Mutating an antibody Fv against a bacterial lysozyme

The surface that this antibody covers on its target, a bacterial lysozyme, is mostly helical. It has an acidic stretch, a patch of aromatic and aliphatic side chains beside an arginine, and an edge formed by the enzyme's N-terminus. All complexes described here were modeled, and every binding outcome is a prediction drawn from those models rather than a measurement.

Target sequence: MKASNQLIVKIKEFEGLRLRAYRDSGGKPTIGYGHTLGVKMGQRITERQAEEMLEQDLWVAGRFPNTMKAIDTQGKYDAVVSFIFNLGVGNFKRSTLYRRILHHAPDRLIQAEFRRWVHSGGKVLPGLVKRREWEARRWVE

Starting Fv: VH: QVQLQQSGAELVRPGTSVKVSCKASGYTFTFDFIEWIKQRPGQGLEWIGVIVLLAGGANYNEKFRVKATLTADKSSSTAYMQLSSLTSDDSAVYFCARQLFLYWGQGTLVTVSA VL: DIVMTQAAPSVPVTPGESVSISCRSSKSLLTVFGSSFLFWFLQRPGQSPQVLIYRASRRASGVPDRFSGSGSGTAFTLRISRVEAEDVGVYYCMQAIEVHYTFGSGTRLEIK

Predicted complex (target, then binder):
């Protein structure tokens, strides 16, 4: 599977577009639609380069979900890819979310785990709440 | 520079197994993928599968699902491919490739001979 | 599976001239981003494949500008201008739009 158009629209909405490098809330150099790999402060890109970075990042974020038999619908794929794109495959693999998906838990329990991942620095972030809710709903679509 | 160093040539008997390694070096990545590709003598390229080095999951070309087993050792940045129940059709050069096929190992010749 | 077709098994060329190598896919390789997930590789005799072009038209690092890729969707062309002796080998296209990646059968470039 690969990212749906719905996922791509939502990732662009959640990440926003920046054509000049900036530091995210964790101080990490970031550019385009949330791209971090190899970014240096002072870097500039075009909109087309931002699109290419996003395409590559979604392809990378999808590689692990594509190995999982339990992820058998586009909605499930999109939800997990959005989660991995935001939080990384390491956090996903350590999560109760991953364990419930791996063991075919009822959808309502999996959706609840998506909704729990809303903290940054000990605080609930409204942007994460919105993102996790979209992912939870996408899981069953 | 990224390098992929594969294990040496193997001469093996039919019905046995062989394990080929592919070690990544030259930079640190937070996650990585190792693709495996088969090339029979004088013939084209065939994708076997992918191992997610950091996370450990694998995806296979259905043709190779029983033949090949992909594993990884995150601590050594090494991917492994085991080929089982070897026949003469398994005699080939096997390549590993990394990061959207931008980097390739040198290849490992496997020869299955009675 | 997506079938990748390279109709010409070999193409002869005179050094210094240009050549084009064609590749077609049984399904569109076009992404929603408007790029095509097509790779071109060169395998020189006794060597591993080397990526030349990715995303149908983007040259890989260190690849001379006399190599260029074009096409979109299902039809693609690799053009080599001012062919040199080191360009001898087999050229493969590959699709990466689906997880089960597939290669064309290859086109051998031969110097006359």
């Amino acid at each position: 599977m690969k990212a749906s158009n719905q996922l791509i629209v939502k990732i662009k909405e959640f990440e926003g577009l920046r054509l000049r490098a900036y530091r995210d809330s964790g101080g990490k150099p970031t550019i385009g639609y949330g791209h971090t790999l190899g970014v240096k402060m002072g870097q500039r890109i075009t909109e087309r380069q931002a699109e290419e970075m996003l395409e590559q990042d979604l392809w990378v974020a999808g590689r692990f979900p594509n190995t999982m038999k339990a992820i058998d619908t586009q909605g499930k794929y999109d939800a997990v890819v959005s989660f991995i794109f935001n939080l990384g495959v390491g956090n996903f693999k350590r999560s109760t979310l991953y364990r419930r998906i791996l063991h075919h838990a009822p959808d309502r329990l999996i959706q609840a785990e998506f909704r729990r991942w809303v903290h940054s620095g000990g605080k609930v972030l409204p942007g994460l709440v919105k993102r996790r809710e979209w992912e939870a709903r996408r899981w069953v679509e | 520079q990224v390098q992929l160093q594969q294990s040496g040539a193997e001469l093996v008997r039919p019905g046995t197994s062989v394990k080929v390694s592919c070690k990544a070096s030259g930079y640190t990545f937070t996650f990585d993928f190792i693709e495996w590709i088969k090339q029979r003598p004088g013939q084209g390229l065939e994708w076997i599968g992918v191992i997610v080095l950091l996370a450990g999951g694998a995806n296979y070309n259905e043709k190779f699902r029983v033949k090949a087993t992909l594993t990884a050792d995150k601590s050594s940045s090494t991917a492994y491919m085991q080929l089982s129940s070897l026949t003469s059709d398994d005699s080939a050069v096997y390549f590993c490739a990394r990061q959207l096929f931008l980097y390739w190992g040198q290849g490992t010749l496997v020869t299955v001979s009675a | 599976d997506i079938v990748m077709t390279q109709a010409a098994p070999s193409v002869p060329v005179t050094p210094g001239e240009s050549v084009s190598i064609s590749c077609r896919s049984s399904k569109s390789l076009l992404t929603v981003f408007g790029s095509s997930f097509l790779f071109w590789f060169l395998q020189r005799p006794g060597q591993s494949p080397q990526v030349l072009i990715y995303r149908a038209s983007r040259r890989a690092s260190g690849v001379p500008d006399r190599f260029s890729g074009s096409g979109s969707g299902t039809a693609f062309t690799l053009r080599i201008s001012r062919v040199e002796a080191e360009d001898v080998g087999v050229y493969y296209c590959m699709q990466a739009i689906e997880v089960h990646y597939t290669f064309g059968s290859g086109t051998r470039l031969e110097i006359k």

Residues are numbered sequentially along each chain, not by an antibody numbering scheme. Antibody residues are marked heavy-chain or light-chain, and the residues they contact belong to the lysozyme. Each mutant was built on the working design, the best one so far, and compared with it.

Mutant 1 combined heavy-chain L100→V with light-chain F33→Y/R55→H. The leucine had packed on Q56 and W59, and the phenylalanine on I8, E51, L54, E55 and L58. The arginine had contacted E52 and formed a salt bridge with E55. Predicted affinity fell sharply, and the starting Fv remained the working design. No reliable binding mode emerged, and the loss could not be traced to any one mutation.

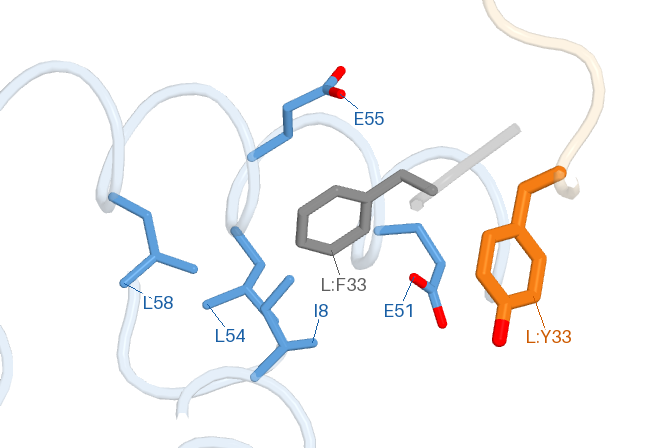
Light-chain F33→Y laid onto the earlier design's pose, with the old side chain gray, the new one orange and target I8, E51, L54, E55 and L58 blue. Dashes in these pictures mark polar contacts in a single prediction; the text counts only contacts that most of the models share.

Mutant 2 carried light-chain Y101→F, in CDR-L3, where tyrosine had packed against and hydrogen-bonded to W59 and R63. This was predicted to strengthen binding greatly, and it became the working design. Phenylalanine kept only the packing on W59, while heavy-chain T30 and F31 gained contact with L37, and heavy-chain N59 with T67. Perhaps the hydroxyl had cost more to bury than its hydrogen bonds repaid, and removing it let the Fv settle differently.

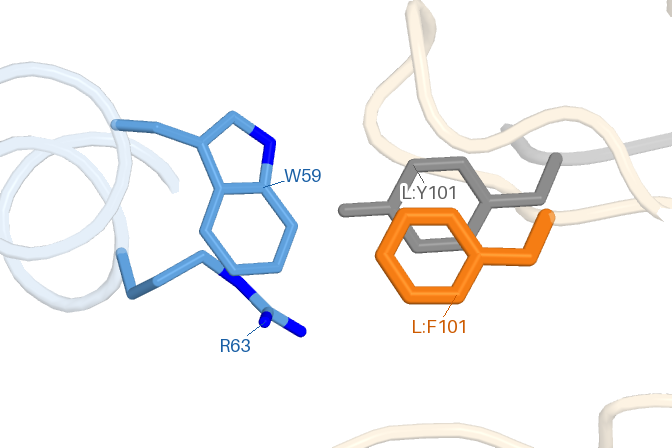
Light-chain Y101→F beside target W59 and R63.

Mutant 3 was light-chain F33→W, replacing the CDR-L1 ring that lay among I8, L54, L58 and two glutamates. Predicted affinity was much lower, and phenylalanine stayed. The complex could not be modeled with confidence, but the larger indole may have been too bulky for the site.

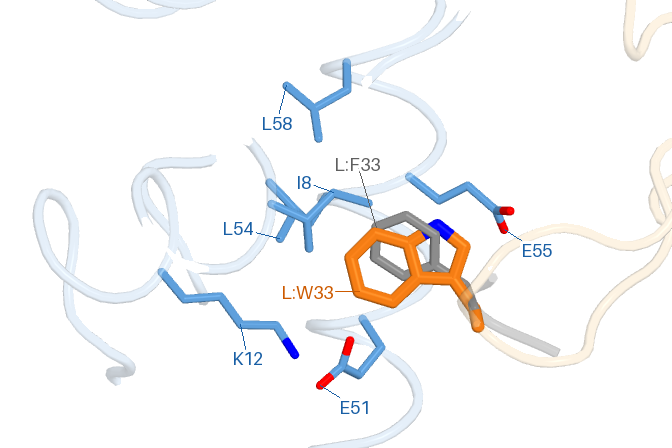
Light-chain F33→W with target I8, K12, E51, L54, E55 and L58.

Mutant 4 made the light-chain changes F37→N/R55→K/V99→L. The original residues had packed on E55 and W59, engaged E52 and E55, and rested on N66, respectively. The set was predicted to weaken binding severely and was dropped. The model gave no dependable contacts to examine, though removing an aromatic neighbor of W59 was one plausible cost.

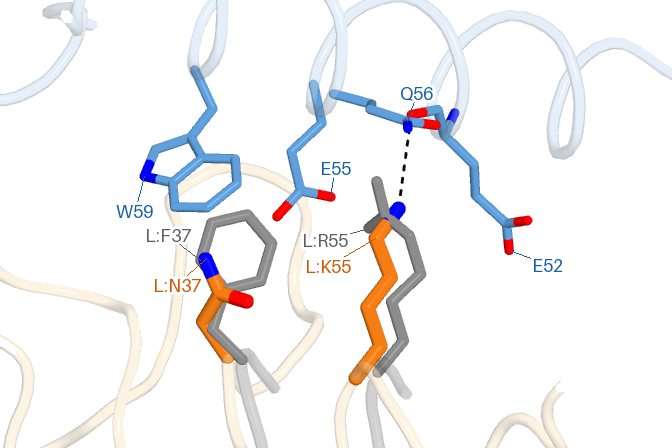
Light-chain R55→K and F37→N near target E52, E55, Q56 and W59.

Mutant 5 introduced light-chain F33→I/V99→N/F101→K, at positions that had touched the I8/L54/L58 cluster, N66 and W59, respectively. Predicted affinity dropped steeply, leaving the working design unchanged. Isoleucine packed on E51, E52 and E55 but missed all three hydrophobic residues, and asparagine only grazed R63. Lysine still lay on W59 but brought a positive charge close to R63. Lost hydrophobic packing and charge repulsion may both have contributed.

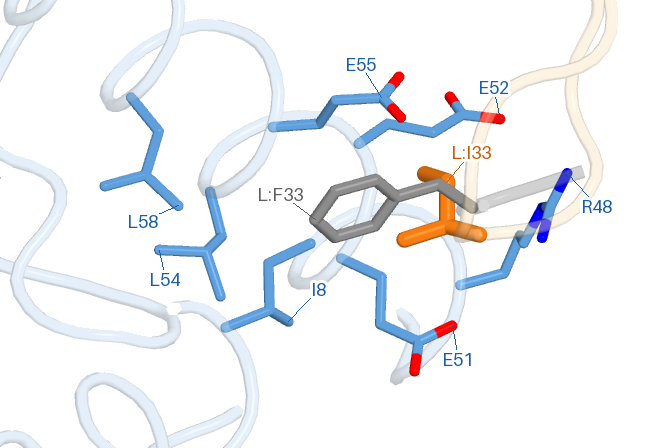
Light-chain F33→I with target I8, E51, E52, L54, E55 and L58.

Mutant 6 changed only light-chain T31→I, where threonine had packed on E55 and hydrogen-bonded to it. Predicted affinity was far lower, so threonine was retained. No trustworthy pose was found. Isoleucine has no hydroxyl, and probably left the carboxylate facing a nonpolar group in place of a partner.

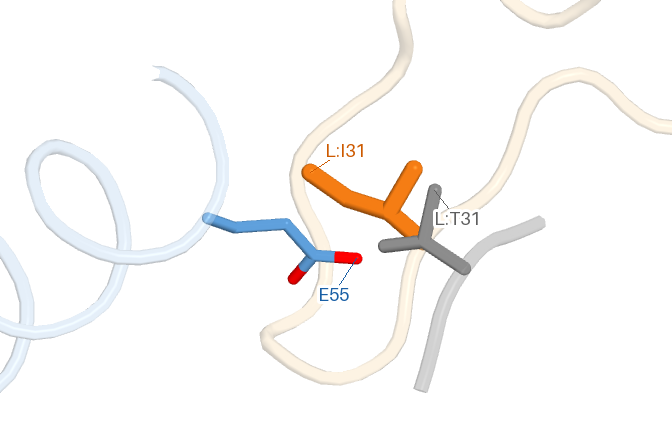
Light-chain T31→I next to target E55.

Mutant 7 joined heavy-chain T30→M/A55→L to light-chain F37→W. The threonine had touched L37, the alanine F64 and K93, and the phenylalanine E55 and W59. Together the mutations were predicted to weaken binding and were not kept. Methionine merely brushed G90, and leucine traded F64 for packing on V89 and K93, keeping the backbone hydrogen bond to K93. Tryptophan added a hydrogen bond to E55, while light-chain R55 lost its salt bridge there. The lost contacts may have outweighed the new ones.

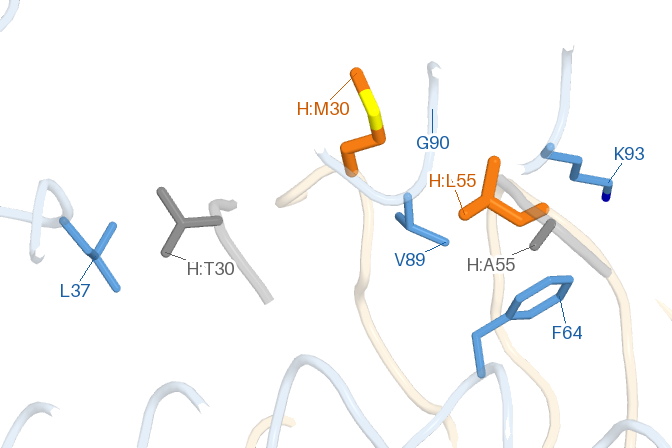
Heavy-chain A55→L and T30→M with target L37, F64, V89, G90 and K93.

Mutant 8 paired heavy-chain L100→N with light-chain T31→I/S35→T. The leucine, in CDR-H3, had lain on Q56 and W59, and both light-chain residues had hydrogen-bonded to E55. Predicted affinity fell a long way, and the mutant was discarded. Its placement on the target was uncertain. Light-chain T31→I had produced a large predicted loss alone, so little could be learned about the other two mutations.

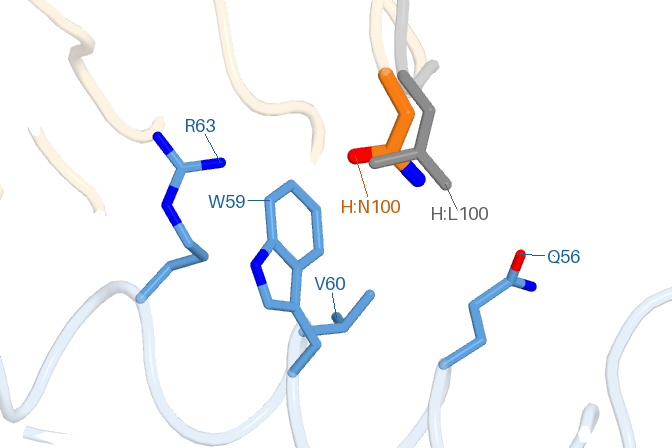
Heavy-chain L100→N laid onto the earlier design's pose, with target Q56, W59, V60 and R63.

Mutant 9 was heavy-chain G57→L, in CDR-H2, where glycine had made only faint contact with F64 and T67. Predicted affinity was lower, and glycine stayed. Leucine packed on F64 and K93, and light-chain F101 picked up R63, but heavy-chain T30 and F31 both lost L37. The added bulk may have shifted the Fv, gaining contacts in one place at the expense of another.

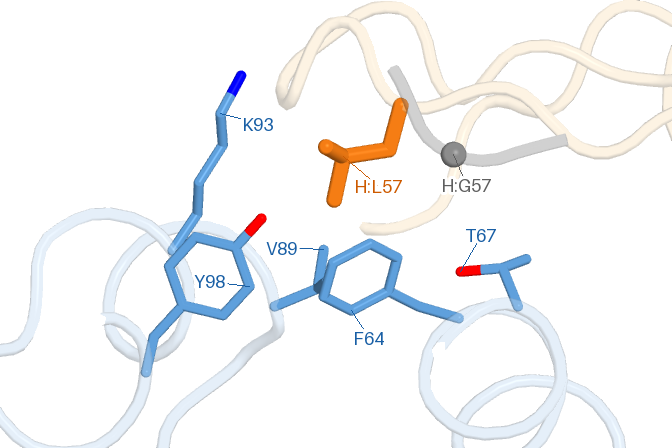
Heavy-chain G57→L near target F64, T67, V89, K93 and Y98.

Mutant 10 carried light-chain F33→K, at the ring that touched E51 and E55 as well as I8, L54 and L58. It was predicted to weaken binding greatly and was set aside. No convincing complex was obtained. Despite the nearby acids, a flexible, charged side chain was probably a poor substitute for a ring against the hydrophobic residues.

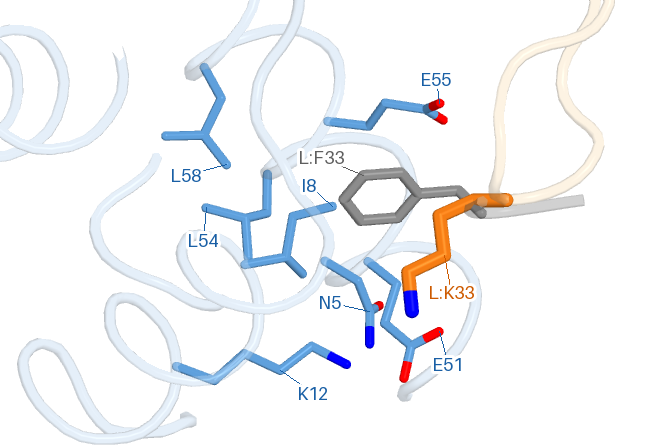
Light-chain F33→K with target I8, K12, E51, L54, E55 and L58.

Mutant 11 combined heavy-chain T30→D with light-chain F37→W/I97→F. The threonine had packed on L37 and the phenylalanine on E55 and W59, while the isoleucine had just reached K2. Predicted affinity rose, and all three mutations entered the working design. Aspartate made no lasting contact. Tryptophan kept the old packing and hydrogen-bonded to E55, as its ring NH allows. The new phenylalanine packed on K2, with a backbone hydrogen bond as well, and light-chain R55 gained a hydrogen bond to Q56. These additions could explain the gain, but the tryptophan had also been in mutant 7 and could not be credited alone.

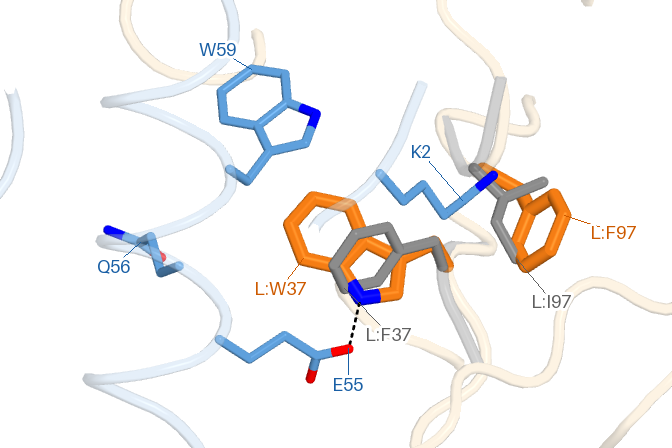
Light-chain F37→W and I97→F with target K2, E55, Q56 and W59.

Mutant 12 brought together heavy-chain D30→T and light-chain R58→L/F97→Y. The aspartate had no stable partner, the arginine had formed a salt bridge with E52, and the phenylalanine had engaged K2. Predicted affinity was essentially unchanged, so the working design stood. Threonine also found no partner, leucine scarcely reached E52, and tyrosine preserved both interactions with K2. This suggested that the salt bridge was dispensable and that either ring suited K2.

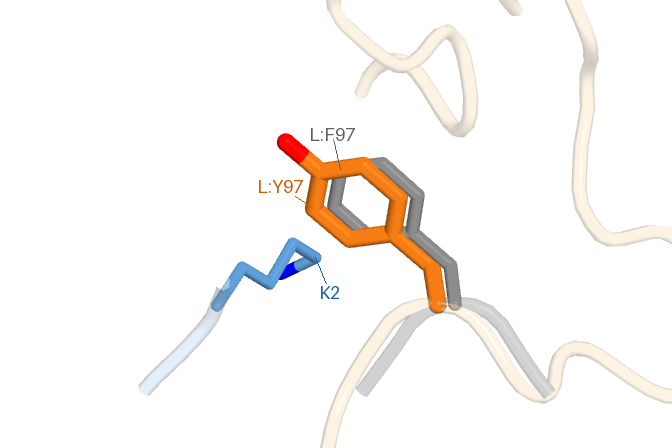
Light-chain F97→Y beside target K2.

Mutant 13 altered CDR-L1 with light-chain V32→N/F33→L/W37→D. Valine had grazed I8, and tryptophan had engaged E55 and W59. Phenylalanine had packed on I8, L54, E55 and L58 and made a backbone hydrogen bond with R48. The predicted affinity was much lower, and none of the mutations was adopted. Asparagine contacted A3 and N5, but leucine retained only I8 and E55. Aspartate gave up W59 and formed a salt bridge with K2 while sitting close to the like-charged E55. The new polar contacts apparently could not offset that repulsion and the loss of two rings.

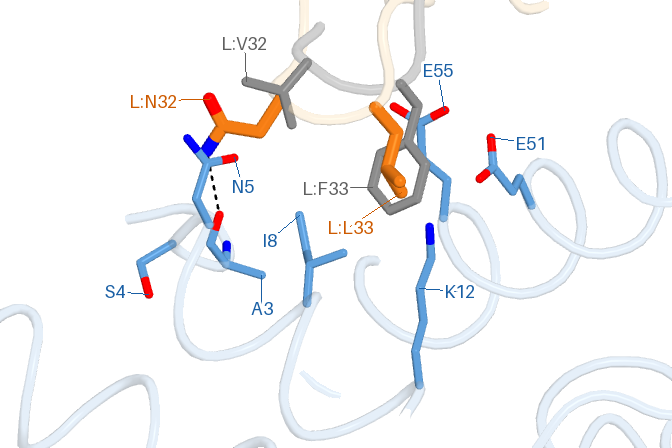
Light-chain F33→L and V32→N with target A3, N5, I8, E51 and E55.

Mutant 14 comprised heavy-chain D30→L and light-chain F97→Q/F101→S. The aspartate had no steady contact, the first ring had engaged K2, and the second by now touched W59 and R63 only lightly. Predicted affinity fell heavily, and the mutant was not carried forward. Leucine and serine made no persistent contacts, glutamine packed on K2 without the backbone hydrogen bond, and light-chain R55 lost its bond to Q56. Exchanging two CDR-L3 rings for polar groups may have loosened the loop.

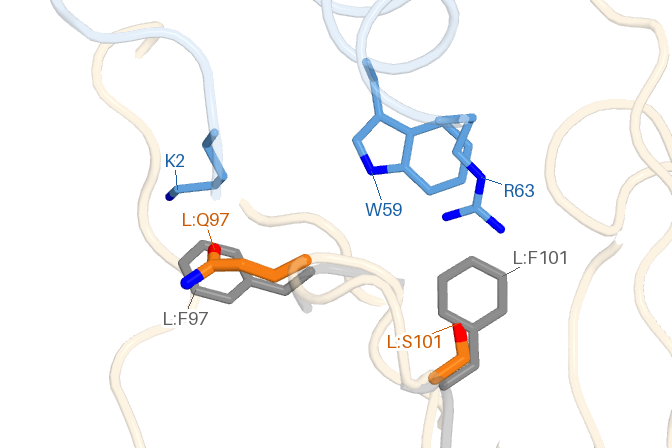
Light-chain F97→Q and F101→S with target K2, W59 and R63.

Mutant 15 carried light-chain V32→L/R58→N/E98→D. Valine and glutamate had made marginal contact with I8 and K2, respectively, and arginine had paired with E52. The combination was predicted to strengthen binding and became the working design. Leucine packed on N5 and I8, the other two new residues had no stable partners, and heavy-chain N59 lost T67. The longer reach of leucine was the likeliest explanation, although it was never tested alone.

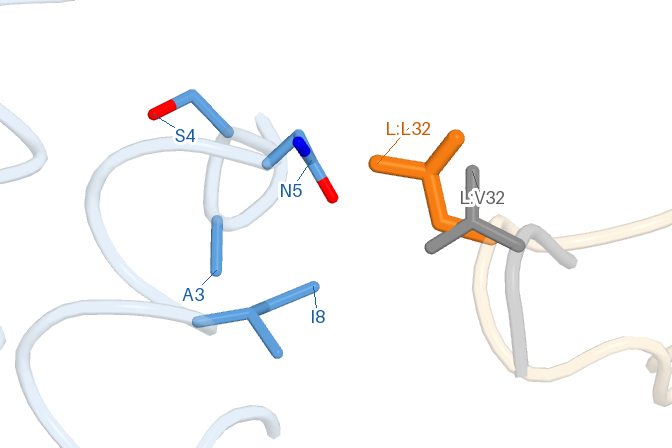
Light-chain V32→L with target A3, S4, N5 and I8.

Mutant 16 introduced light-chain S35→T/F97→Y/F101→M. Serine had hydrogen-bonded to E55, the first phenylalanine had engaged K2, and the second had brushed W59 and R63. Predicted affinity held about level, and the working design was kept. Threonine preserved the hydrogen bond and added packing on E55, while tyrosine and methionine reproduced the old contacts. Each replacement seemed to retain the chemistry its site needed.

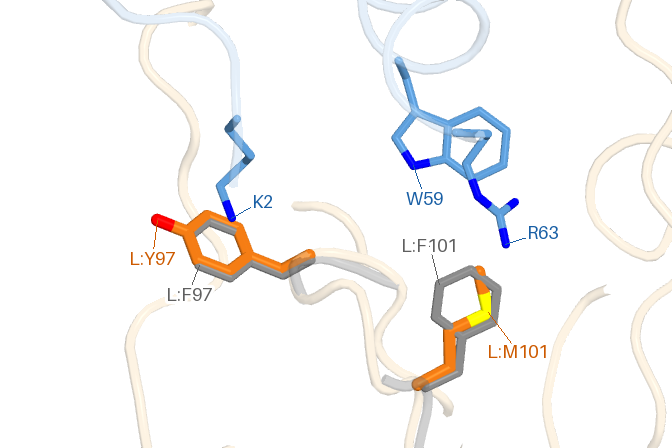
Light-chain F97→Y and F101→M with target K2, W59 and R63.

The best design overall was mutant 15, which carried heavy-chain T30→D and light-chain V32→L/F37→W/R58→N/I97→F/E98→D/Y101→F. Its modeled interface was confident, and its predicted affinity was far higher than that of the starting Fv.

Final Fv: VH: QVQLQQSGAELVRPGTSVKVSCKASGYTFDFDFIEWIKQRPGQGLEWIGVIVLLAGGANYNEKFRVKATLTADKSSSTAYMQLSSLTSDDSAVYFCARQLFLYWGQGTLVTVSA VL: DIVMTQAAPSVPVTPGESVSISCRSSKSLLTLFGSSWLFWFLQRPGQSPQVLIYRASNRASGVPDRFSGSGSGTAFTLRISRVEAEDVGVYYCMQAFDVHFTFGSGTRLEIK

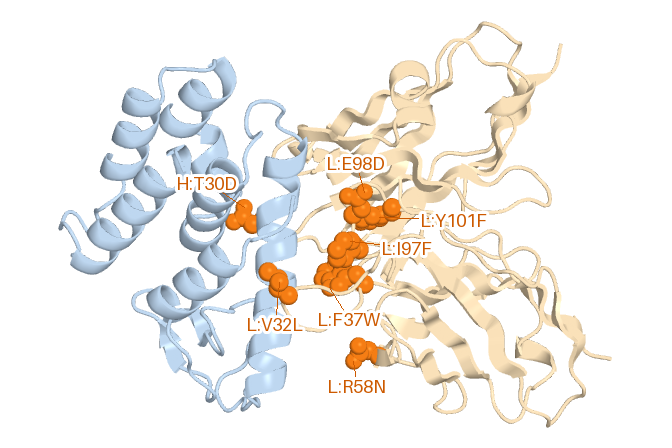
The final complex, with the target pale blue, the binder pale orange and side chains that differ from the start shown as orange spheres.

Against this lysozyme, the predictions favor phenylalanine at light-chain 33, covering target I8, L54 and L58. Every mutant that replaced it fared much worse, including two single substitutions. Target E55 appears to want neutral hydrogen-bond donors: threonine at light-chain 31, serine or threonine at 35, and tryptophan at 37, which also packs on W59. At the N-terminal edge, the favored designs had leucine at light-chain 32 and an aromatic ring at 97. Light-chain 101 suited a nonpolar side chain, with phenylalanine preferred to tyrosine and methionine tolerated.

In the final model, heavy-chain F31, F33, V52 and L100 covered the hydrophobic patch around target W59, V60 and F64, and heavy-chain E35 paired with R63, though none of these was tested alone. The salt bridge from light-chain 58 to target E52 looked expendable. The predictions argue against losing the hydroxyl at light-chain 31 or putting a bulky residue at heavy-chain 57. Less certainly, because those mutations came in groups, they also disfavor enlarging heavy-chain A55 and placing like charges beside target E55 or R63.